The target is a putative quinol monooxygenase from Sphingomonadaceae.

Target sequence: MPDLQHGSIATLIEFTVDVARLDEFLAYMAEVAPGTRSFAGNLGFWTYADPENPAHVVHHVAWDSLASQLRYMEWRESTGVFDMIRSFIIEGPQLTYWQLTDIY

Starting nanobody binder, numbered sequentially along the chain: QVQLQESGGGLVQAGGSLRLSCAVSGIDISESFMYWYRQAPGKQRELVAIIDTNGKTLYADSAKGRFTISRDNTKNTVYLQMDNLKPEDTAVYYCNAFADFRFYWGQGTQVTVSS

Structure prediction before any mutation:
């Protein structure tokens, strides 16, 4: 099992999608998420939903470095995936970065 | 229409300091994820510093302890304070914004550190 290392990056992206389009959004994410998980430097991709509002979600993406994340983001910008994701959103996104310090 | 305009680059002696500015129009930086990155001749682009929508900062190892990213929401401007500059910091420095799942890019400002 590859170790998450000091300097690994966790990105949390919080947003709310249009509830009328939630099933469409989830289908789109199922289409594109494998590309995220297979991109060089990706350490994982988890999605979370508010149990009281399933259209309110957090995406958790882990990267081995800031450099890998930058290359990934440039790729997604060039392919129009971020434009499509934005089309579903009614609130947010709010993006925060965290750096892994320890695994317990 | 969103515009990012970097300034503050120039020639500086090793050990010196510069402050880069990124004046932003068309989006609110307090709701934006702001980056500084740099590219030296013949090298790959390097992410330098990040400030997230909550104001939390993150630095590349090469920048830690020497560089400080900050913002002034009243001027809609992001800064990169660069101290104790070294010749290896020579690069074009770019400002980037991520807001509403869109990227916006500046044109860059040259920083040259002489030995």
């Amino acid at each position: 099992m590859p170790d998450l290392q000091h300097g690994s990056i966790a990105t949390l992206i919080e947003f709310t999608v249009d509830v009328a389009r939630l099933d469409e959004f989830l289908a789109y994410m199922a289409e594109v998420a494998p590309g995220t998980r297979s991109f060089a430097g990706n350490l994982g991709f988890w999605t979370y939903a508010d149990p009281e509002n399933p259209a309110h979600v957090v995406h958790h993406v882990a990267w081995d470095s800031l450099a890998s994340q930058l290359r990934y983001m440039e790729w997604r910008e060039s392919t129009g995936v971020f434009d499509m994701i934005r089309s579903f959103i009614i609130e947010g996104p709010q993006l925060t970065y965290w750096q892994l310090t320890d695994i317990y | 229409q969103v515009q990012l305009q970097e300034s503050g680059g120039g020639l500086v002696q090793a050990g010196g300091s510069l402050r880069l500015s990124c004046a932003v129009s068309g989006i609110d930086i307090s709701e934006s994820f702001m980056y500084w990155y740099r590219q030296a001749p013949g090298k790959q682009r390097e992410l330098v510093a990040i400030i997230d929508t909550n104001g939390k900062t993150l630095y590349a190892d090469s920048a830690k302890g020497r560089f400080t990213i900050s913002r002034d929401n009243t001027k809609n401007t992001v800064y990169l304070q660069m101290d104790n500059l070294k010749p290896e910091d020579t690069a074009v420095y770019y400002c980037n914004a991520f807001a509403d799942f869109r990227f916006y890019w500046g044109q860059g400002t040259q920083v040259t550190v002489s030995s």

All structures and effects described here are computed predictions, and none has been confirmed by experiment.

## Mutant 1: F98V

What happens when the binder's CDR3 residue Phe98 shrinks to valine?

Result: Predicted affinity decreases. Phe98 rests against the target's Met73, Phe82 and Leu95, whereas valine only grazes Met73. The shorter side chain probably leaves this hydrophobic patch underfilled, and Phe98 stays.

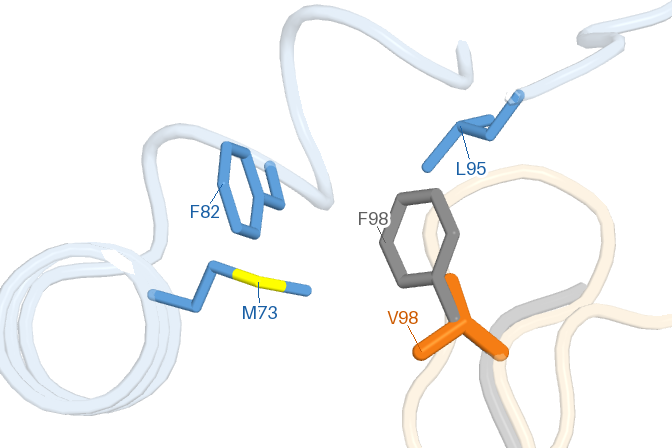
F98V beside the target's Met73, Phe82 and Leu95, with the old side chain gray, the new one orange and target residues blue. Dashes in these pictures mark polar contacts in a single prediction; the text goes by what most predictions agree on, which may be fewer bonds.

## Mutant 2: K56R

Does it matter whether CDR2 has lysine or arginine at position 56?

Result: Predicted affinity is essentially unchanged. Both long, positively charged side chains lie against the target's Trp98, and arginine finds no additional partner. Lys56 is retained.

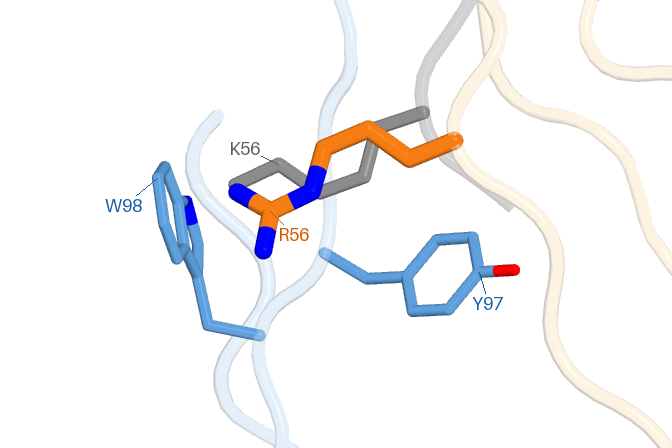
K56R near the target's Tyr97 and Trp98.

## Mutant 3: Y35N

What is the effect of replacing the binder's Tyr35, in CDR1, with the smaller, polar asparagine?

Result: The mutant is predicted to bind about as tightly as the starting design. Neither residue touches the target consistently. Elsewhere, the backbone of the binder's Phe103 gains a hydrogen bond to the target's Glu77, without evident benefit. Tyr35 stays.

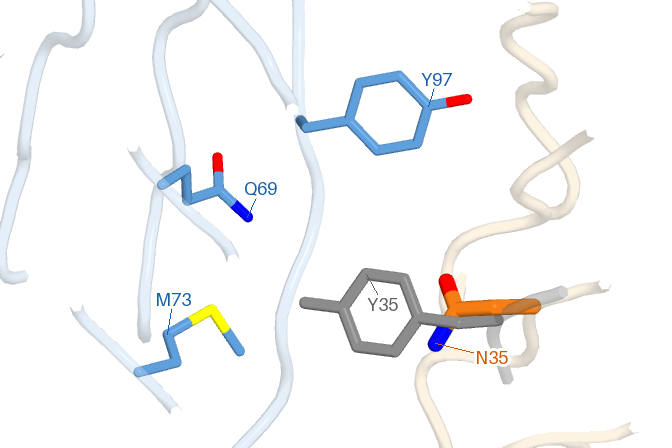
Y35N with the target's Gln69, Met73 and Tyr97.

## Mutant 4: D100A

How does the design respond when Asp100 in CDR3 becomes alanine, losing its negative charge?

Result: Little change in affinity is expected. Aspartate only brushes the target's Arg86, Gly92 and Pro93, and alanine keeps a faint contact with Arg86 and Pro93. The charge seems to contribute little, and the substitution is set aside.

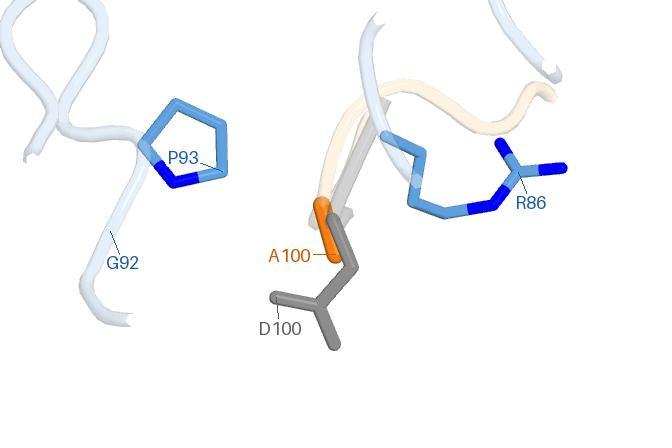
D100A near the target's Arg86, Gly92 and Pro93.

## Mutant 5: Y59F

What follows from removing the hydroxyl group of the binder's CDR2 residue Tyr59?

Result: Predicted affinity holds steady. Neither tyrosine nor phenylalanine makes a lasting contact with the target. The binder's Phe101 loses touch with the target's Ile13 at no apparent cost, and the starting design remains the best so far.

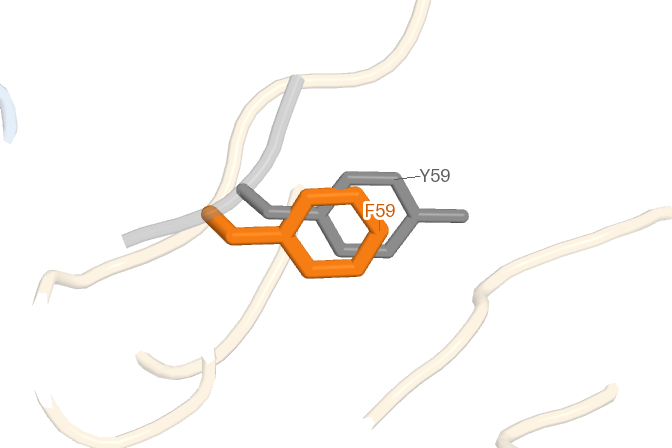
Y59F, with no target residue close enough to be drawn.

## Mutant 6: F33Y

What does adding a hydroxyl group to Phe33 in CDR1 do?

Result: The substitution is expected to leave affinity much the same. Tyrosine keeps phenylalanine's contacts with the target's Leu95 and Tyr97, reaches Met73 and forms a hydrogen bond to Gln69. The binder's Lys56 also meets the target's Tyr97. Extra contacts need not improve a design, perhaps because a polar group gives up bonds to water to make them. Phe33 is kept for now.

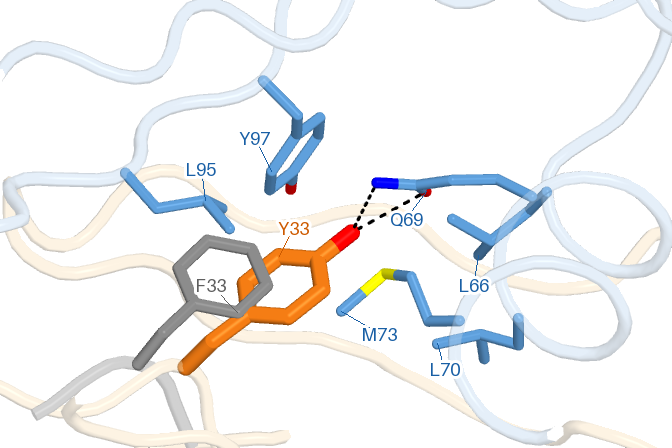
F33Y among the target's Leu66, Gln69, Leu70, Met73, Leu95 and Tyr97.

## Mutant 7: F98P

How does proline fare in place of Phe98 in CDR3?

Result: Predicted affinity decreases sharply. The mutant cannot be placed reliably on the target, so its contacts are unknown. Proline lacks the aromatic ring that meets the target's Met73, Phe82 and Leu95, and its constrained backbone may also distort the loop. It is not adopted.

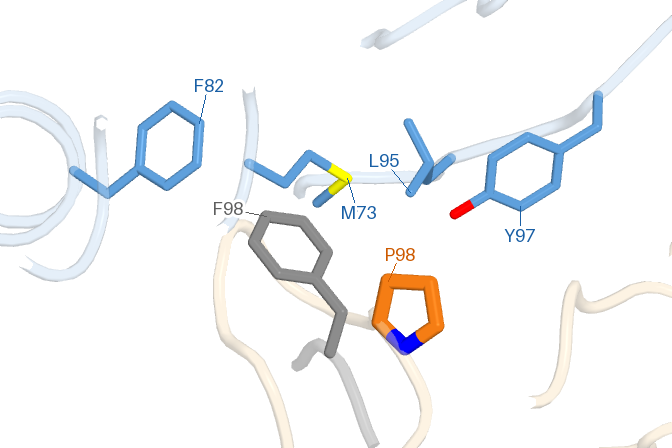
F98P with the target's Met73, Phe82, Leu95 and Tyr97.

## Mutant 8: D100N

What happens if CDR3's Asp100 becomes asparagine, its uncharged counterpart?

Result: No clear shift in affinity is predicted. Aspartate's glancing contacts give way to a hydrogen bond between the binder's backbone and the target's Arg86. Such a bond needs no particular side chain and brings no evident gain here, so the starting design stands.

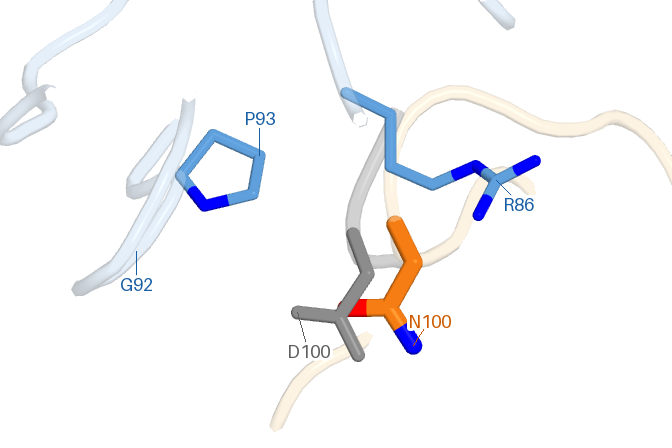
D100N beside the target's Arg86, Gly92 and Pro93.

## Mutant 9: R102L

What is the effect of exchanging Arg102 in CDR3 for hydrophobic leucine?

Result: Predicted affinity stays about level. Leucine preserves arginine's contact with the target's Arg86 without bringing like charges together, but the binder shifts position. Its Phe33 trades the target's Leu95 for Leu66 and Met73, and its Leu47 leaves the target's Leu66. The binder's Thr53 meets the target's Tyr97 but loses its hydrogen bond to the Leu95 backbone. Gains and losses may cancel, and Arg102 stays.

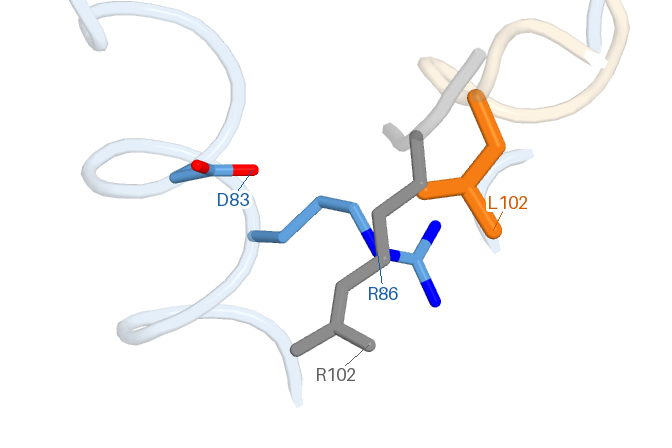
R102L near the target's Asp83 and Arg86.

## Mutant 10: F98Y

What does tyrosine do at CDR3 position 98?

Result: This substitution is expected to reduce affinity. No dependable binding arrangement emerges, so the explanation is tentative: the hydroxyl may be too polar or bulky for the target's Met73, Phe82 and Leu95. Phe98 stays, and the results with valine, proline and tyrosine suggest that both size and hydrophobicity matter here.

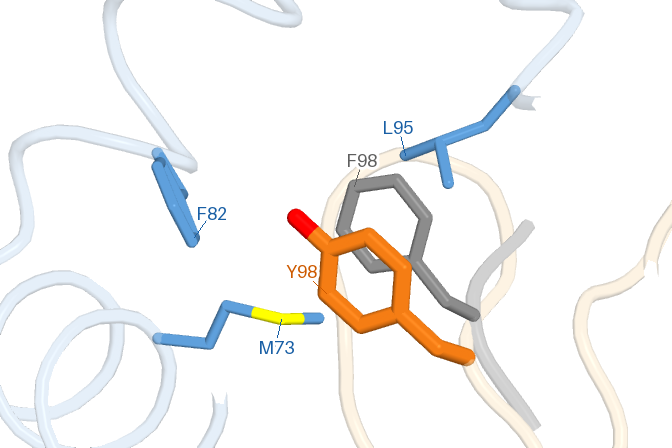
F98Y beside the target's Met73, Phe82 and Leu95.

## Mutant 11: Y59H

How does histidine compare with tyrosine at CDR2 position 59?

Result: Predicted affinity increases. Like tyrosine, histidine has no steady contact with the target. New hydrogen bonds appear elsewhere, from the binder's Glu31 to the target's Gln94 and from the binder's Lys56 to the backbone of the target's Tyr97. The effect seems indirect, and the contacts do not reveal why histidine helps when phenylalanine does not. Y59H becomes the best design so far and the basis for what follows.

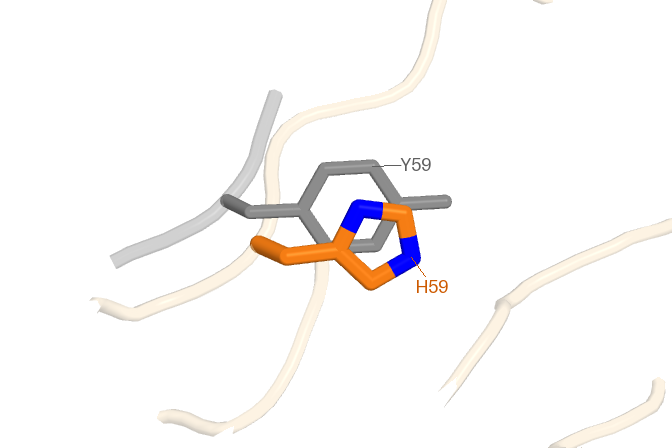
Y59H, with no target residue near enough to be shown.

## Mutant 12: L58F

What happens when Leu58 in CDR2 is enlarged to phenylalanine?

Result: The mutant is predicted to bind about as well as the best design so far. Either hydrophobic side chain sits against the target's Tyr97, and the ring reaches nothing new. Leu58 is retained.

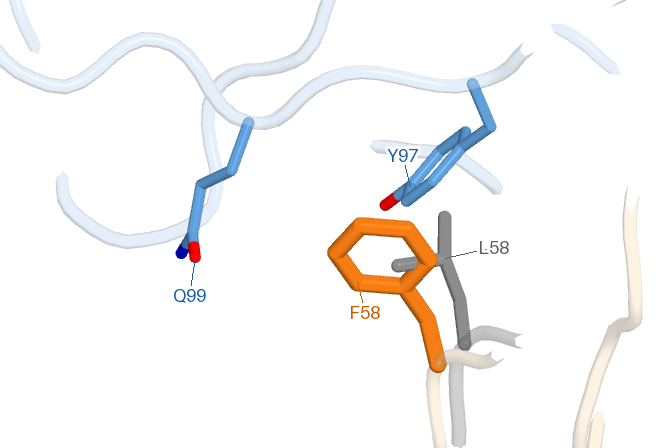
L58F near the target's Tyr97 and Gln99.

## Mutant 13: Y35A

How does trimming Tyr35 in CDR1 to alanine affect the design?

Result: The mutant is predicted to bind more weakly. In the Y59H design, Tyr35 touches the target's Leu70, a contact that alanine lacks. The hydrogen bonds gained with Y59H also vanish, as does the salt bridge from the binder's framework Arg45 to the target's Glu74. Asparagine is tolerated in the starting design, so either alanine is too small or this position matters more once His59 is present. Tyr35 stays.

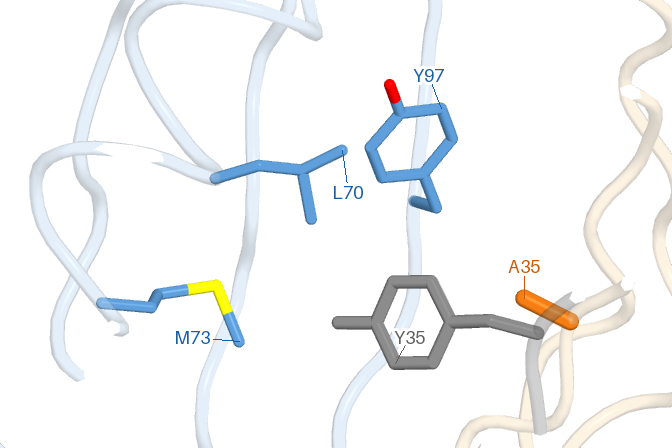
Y35A with the target's Leu70, Met73 and Tyr97.

## Mutant 14: F103R

What follows when CDR3's Phe103 becomes positively charged arginine?

Result: Predicted affinity decreases. Phenylalanine lies along the target's Met73, Glu74 and Glu77. Arginine keeps only Met73 and Glu77 and forms no salt bridge with either glutamate. The binder's Glu31, Arg45 and Leu58 also lose their contacts with the target's Gln94, Glu74 and Tyr97, respectively. This helical surface appears to suit a flat ring despite its negative charges, and Phe103 stays.

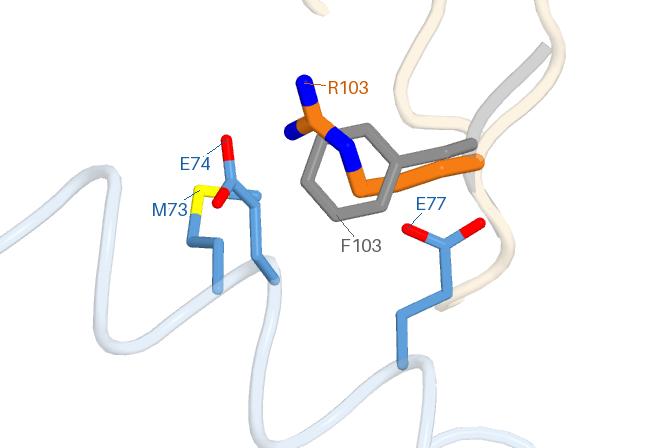
F103R against the target's Met73, Glu74 and Glu77.

## Mutant 15: D52Y

What does a bulky tyrosine do in place of Asp52 in CDR2?

Result: Predicted affinity barely moves. Aspartate touches the target's Thr96 and hydrogen bonds to the Tyr97 backbone, whereas tyrosine simply leans on Tyr97, and the binder repositions. Its Phe33 reaches the target's Thr11, and its Asn54 takes over the bond to the Tyr97 backbone. The binder's Glu31, Arg45 and Ile50 lose the target's Gln94, Glu74 and Tyr97, respectively. The exchange seems roughly even, and Asp52 is kept.

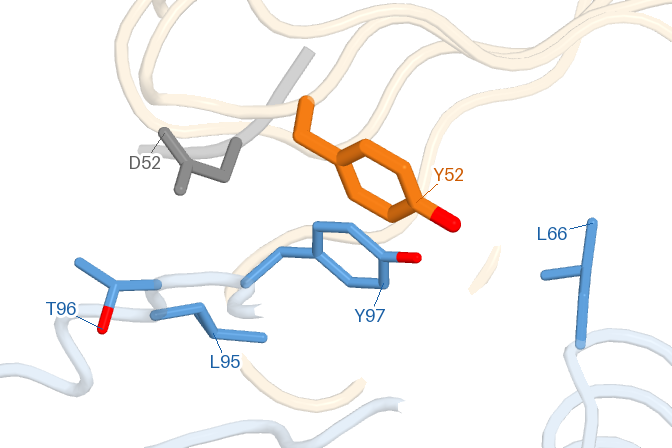
D52Y among the target's Leu66, Leu95, Thr96 and Tyr97.

## Mutant 16: R102K

Does swapping arginine for lysine at CDR3 position 102 make a difference?

Result: Affinity is expected to remain similar. Arginine presses against the target's like-charged Arg86, while lysine only skims Arg86 and Glu77. The binder's Trp105 gains contact with the target's Glu74, and the binder's Glu31 loses its bond to the target's Gln94. As with leucine, the position appears tolerant, and Arg102 stays.

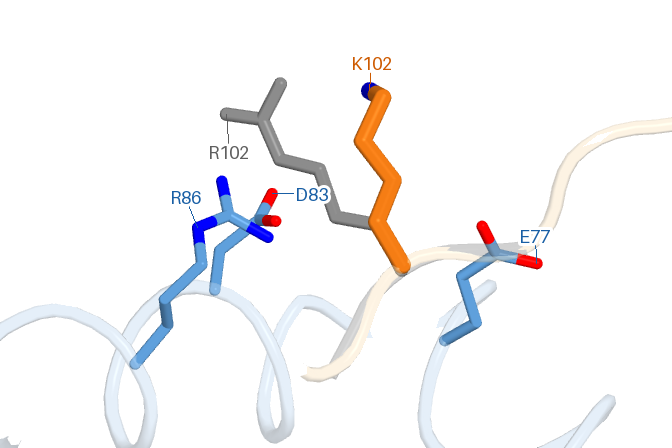
R102K near the target's Glu77, Asp83 and Arg86.

## Mutant 17: D100H

How does histidine fare in place of Asp100 in CDR3?

Result: D100H is expected to enhance affinity. In the Y59H background, both residues hydrogen bond through their backbone to the target's Arg86. The binder's Glu31 even loses its bond to the target's Gln94, so the contacts do not explain the gain. Charge removal alone is an unlikely cause, since alanine and asparagine make no difference in the starting design. Y59H/D100H becomes the best design so far.

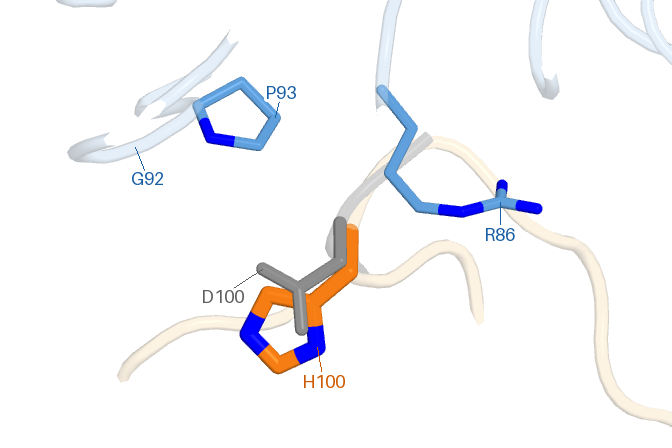
D100H beside the target's Arg86, Gly92 and Pro93.

## Mutant 18: F33V

What happens when Phe33 in CDR1 shrinks to valine?

Result: The mutant is predicted to bind much more tightly. Phenylalanine touches the target's Leu95 and Tyr97, and valine keeps only Leu95, so added contact cannot be the reason. A compact hydrophobic residue may let the binder settle more comfortably against this strand, which would also fit the lack of benefit from tyrosine. F33V/Y59H/D100H becomes the best design so far.

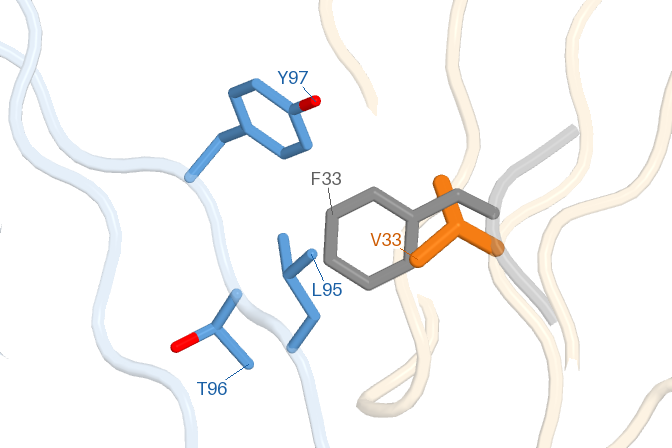
F33V next to the target's Leu95, Thr96 and Tyr97.

## Mutant 19: I50L

What is the effect of changing Ile50 in CDR2 to its isomer, leucine?

Result: Predicted affinity is about the same. Both residues nestle against the target's Leu66 and Tyr97, suggesting that either branching pattern fits. The binder's Val33 also reaches the target's Tyr97, with no clear benefit, and Ile50 stays.

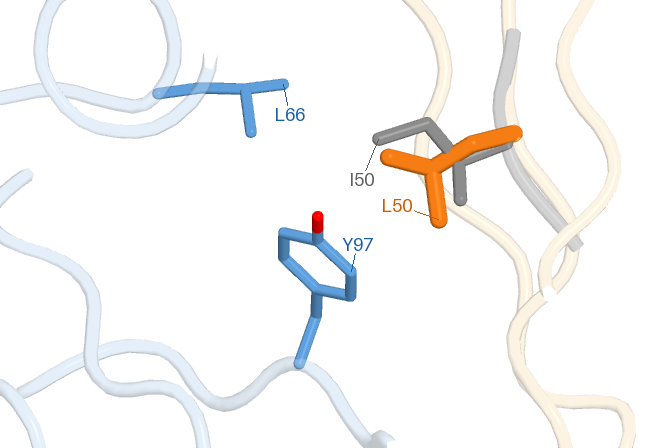
I50L beside the target's Leu66 and Tyr97.

## The design and its target

The best design overall is F33V/Y59H/D100H. Its interface is modelled with confidence, and it is predicted to bind much more tightly than the starting nanobody.

Final sequence: QVQLQESGGGLVQAGGSLRLSCAVSGIDISESVMYWYRQAPGKQRELVAIIDTNGKTLHADSAKGRFTISRDNTKNTVYLQMDNLKPEDTAVYYCNAFAHFRFYWGQGTQVTVSS

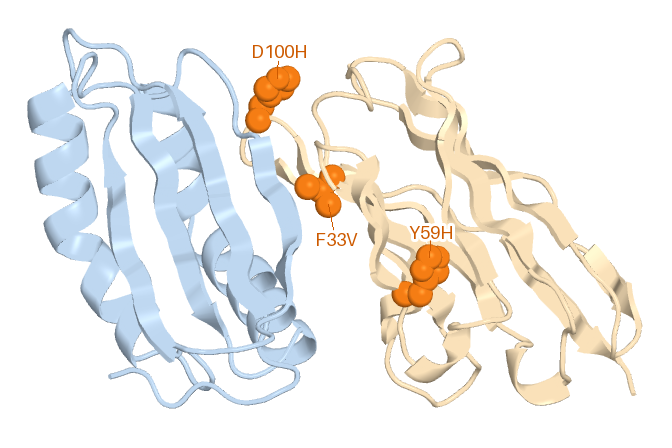
The final complex, with the target pale blue, the binder pale orange and the side chains that differ from the start shown as orange spheres.

The predictions favor a binder that covers the target's hydrophobic surface with aromatic residues from CDR3. The binder's Phe98 fills the patch formed by the target's Met73, Phe82 and Leu95, and its Phe103 lies on the target's Met73 and Glu77. Its Phe101, never varied here, meets the target's Phe15, Phe82, Ile85, Arg86, Ile89 and Pro93.

Along the target's strand from Gln94 to Trp98, the favored design combines compact hydrophobic residues with hydrogen bonds. The binder's Val33 touches the target's Leu95, while binder residues Ile50 and Leu58 cover the target's Leu66 and Tyr97, with leucine at 50 or phenylalanine at 58 also acceptable. The binder's Tyr35, Asp52, Thr53 and Lys56 supply the hydrogen bonds, mostly to the strand's backbone. In the framework, Leu47 meets the target's Leu66 and Leu70, and Arg45 pairs with the target's Glu74.

Histidine is favored at binder positions 59 and 100, for reasons the contacts leave open, while positions 52, 56 and 102 tolerate the substitutions tried. The predictions argue against valine, proline or tyrosine at 98, arginine at 103 and alanine at 35, and they prefer valine to an aromatic ring at 33.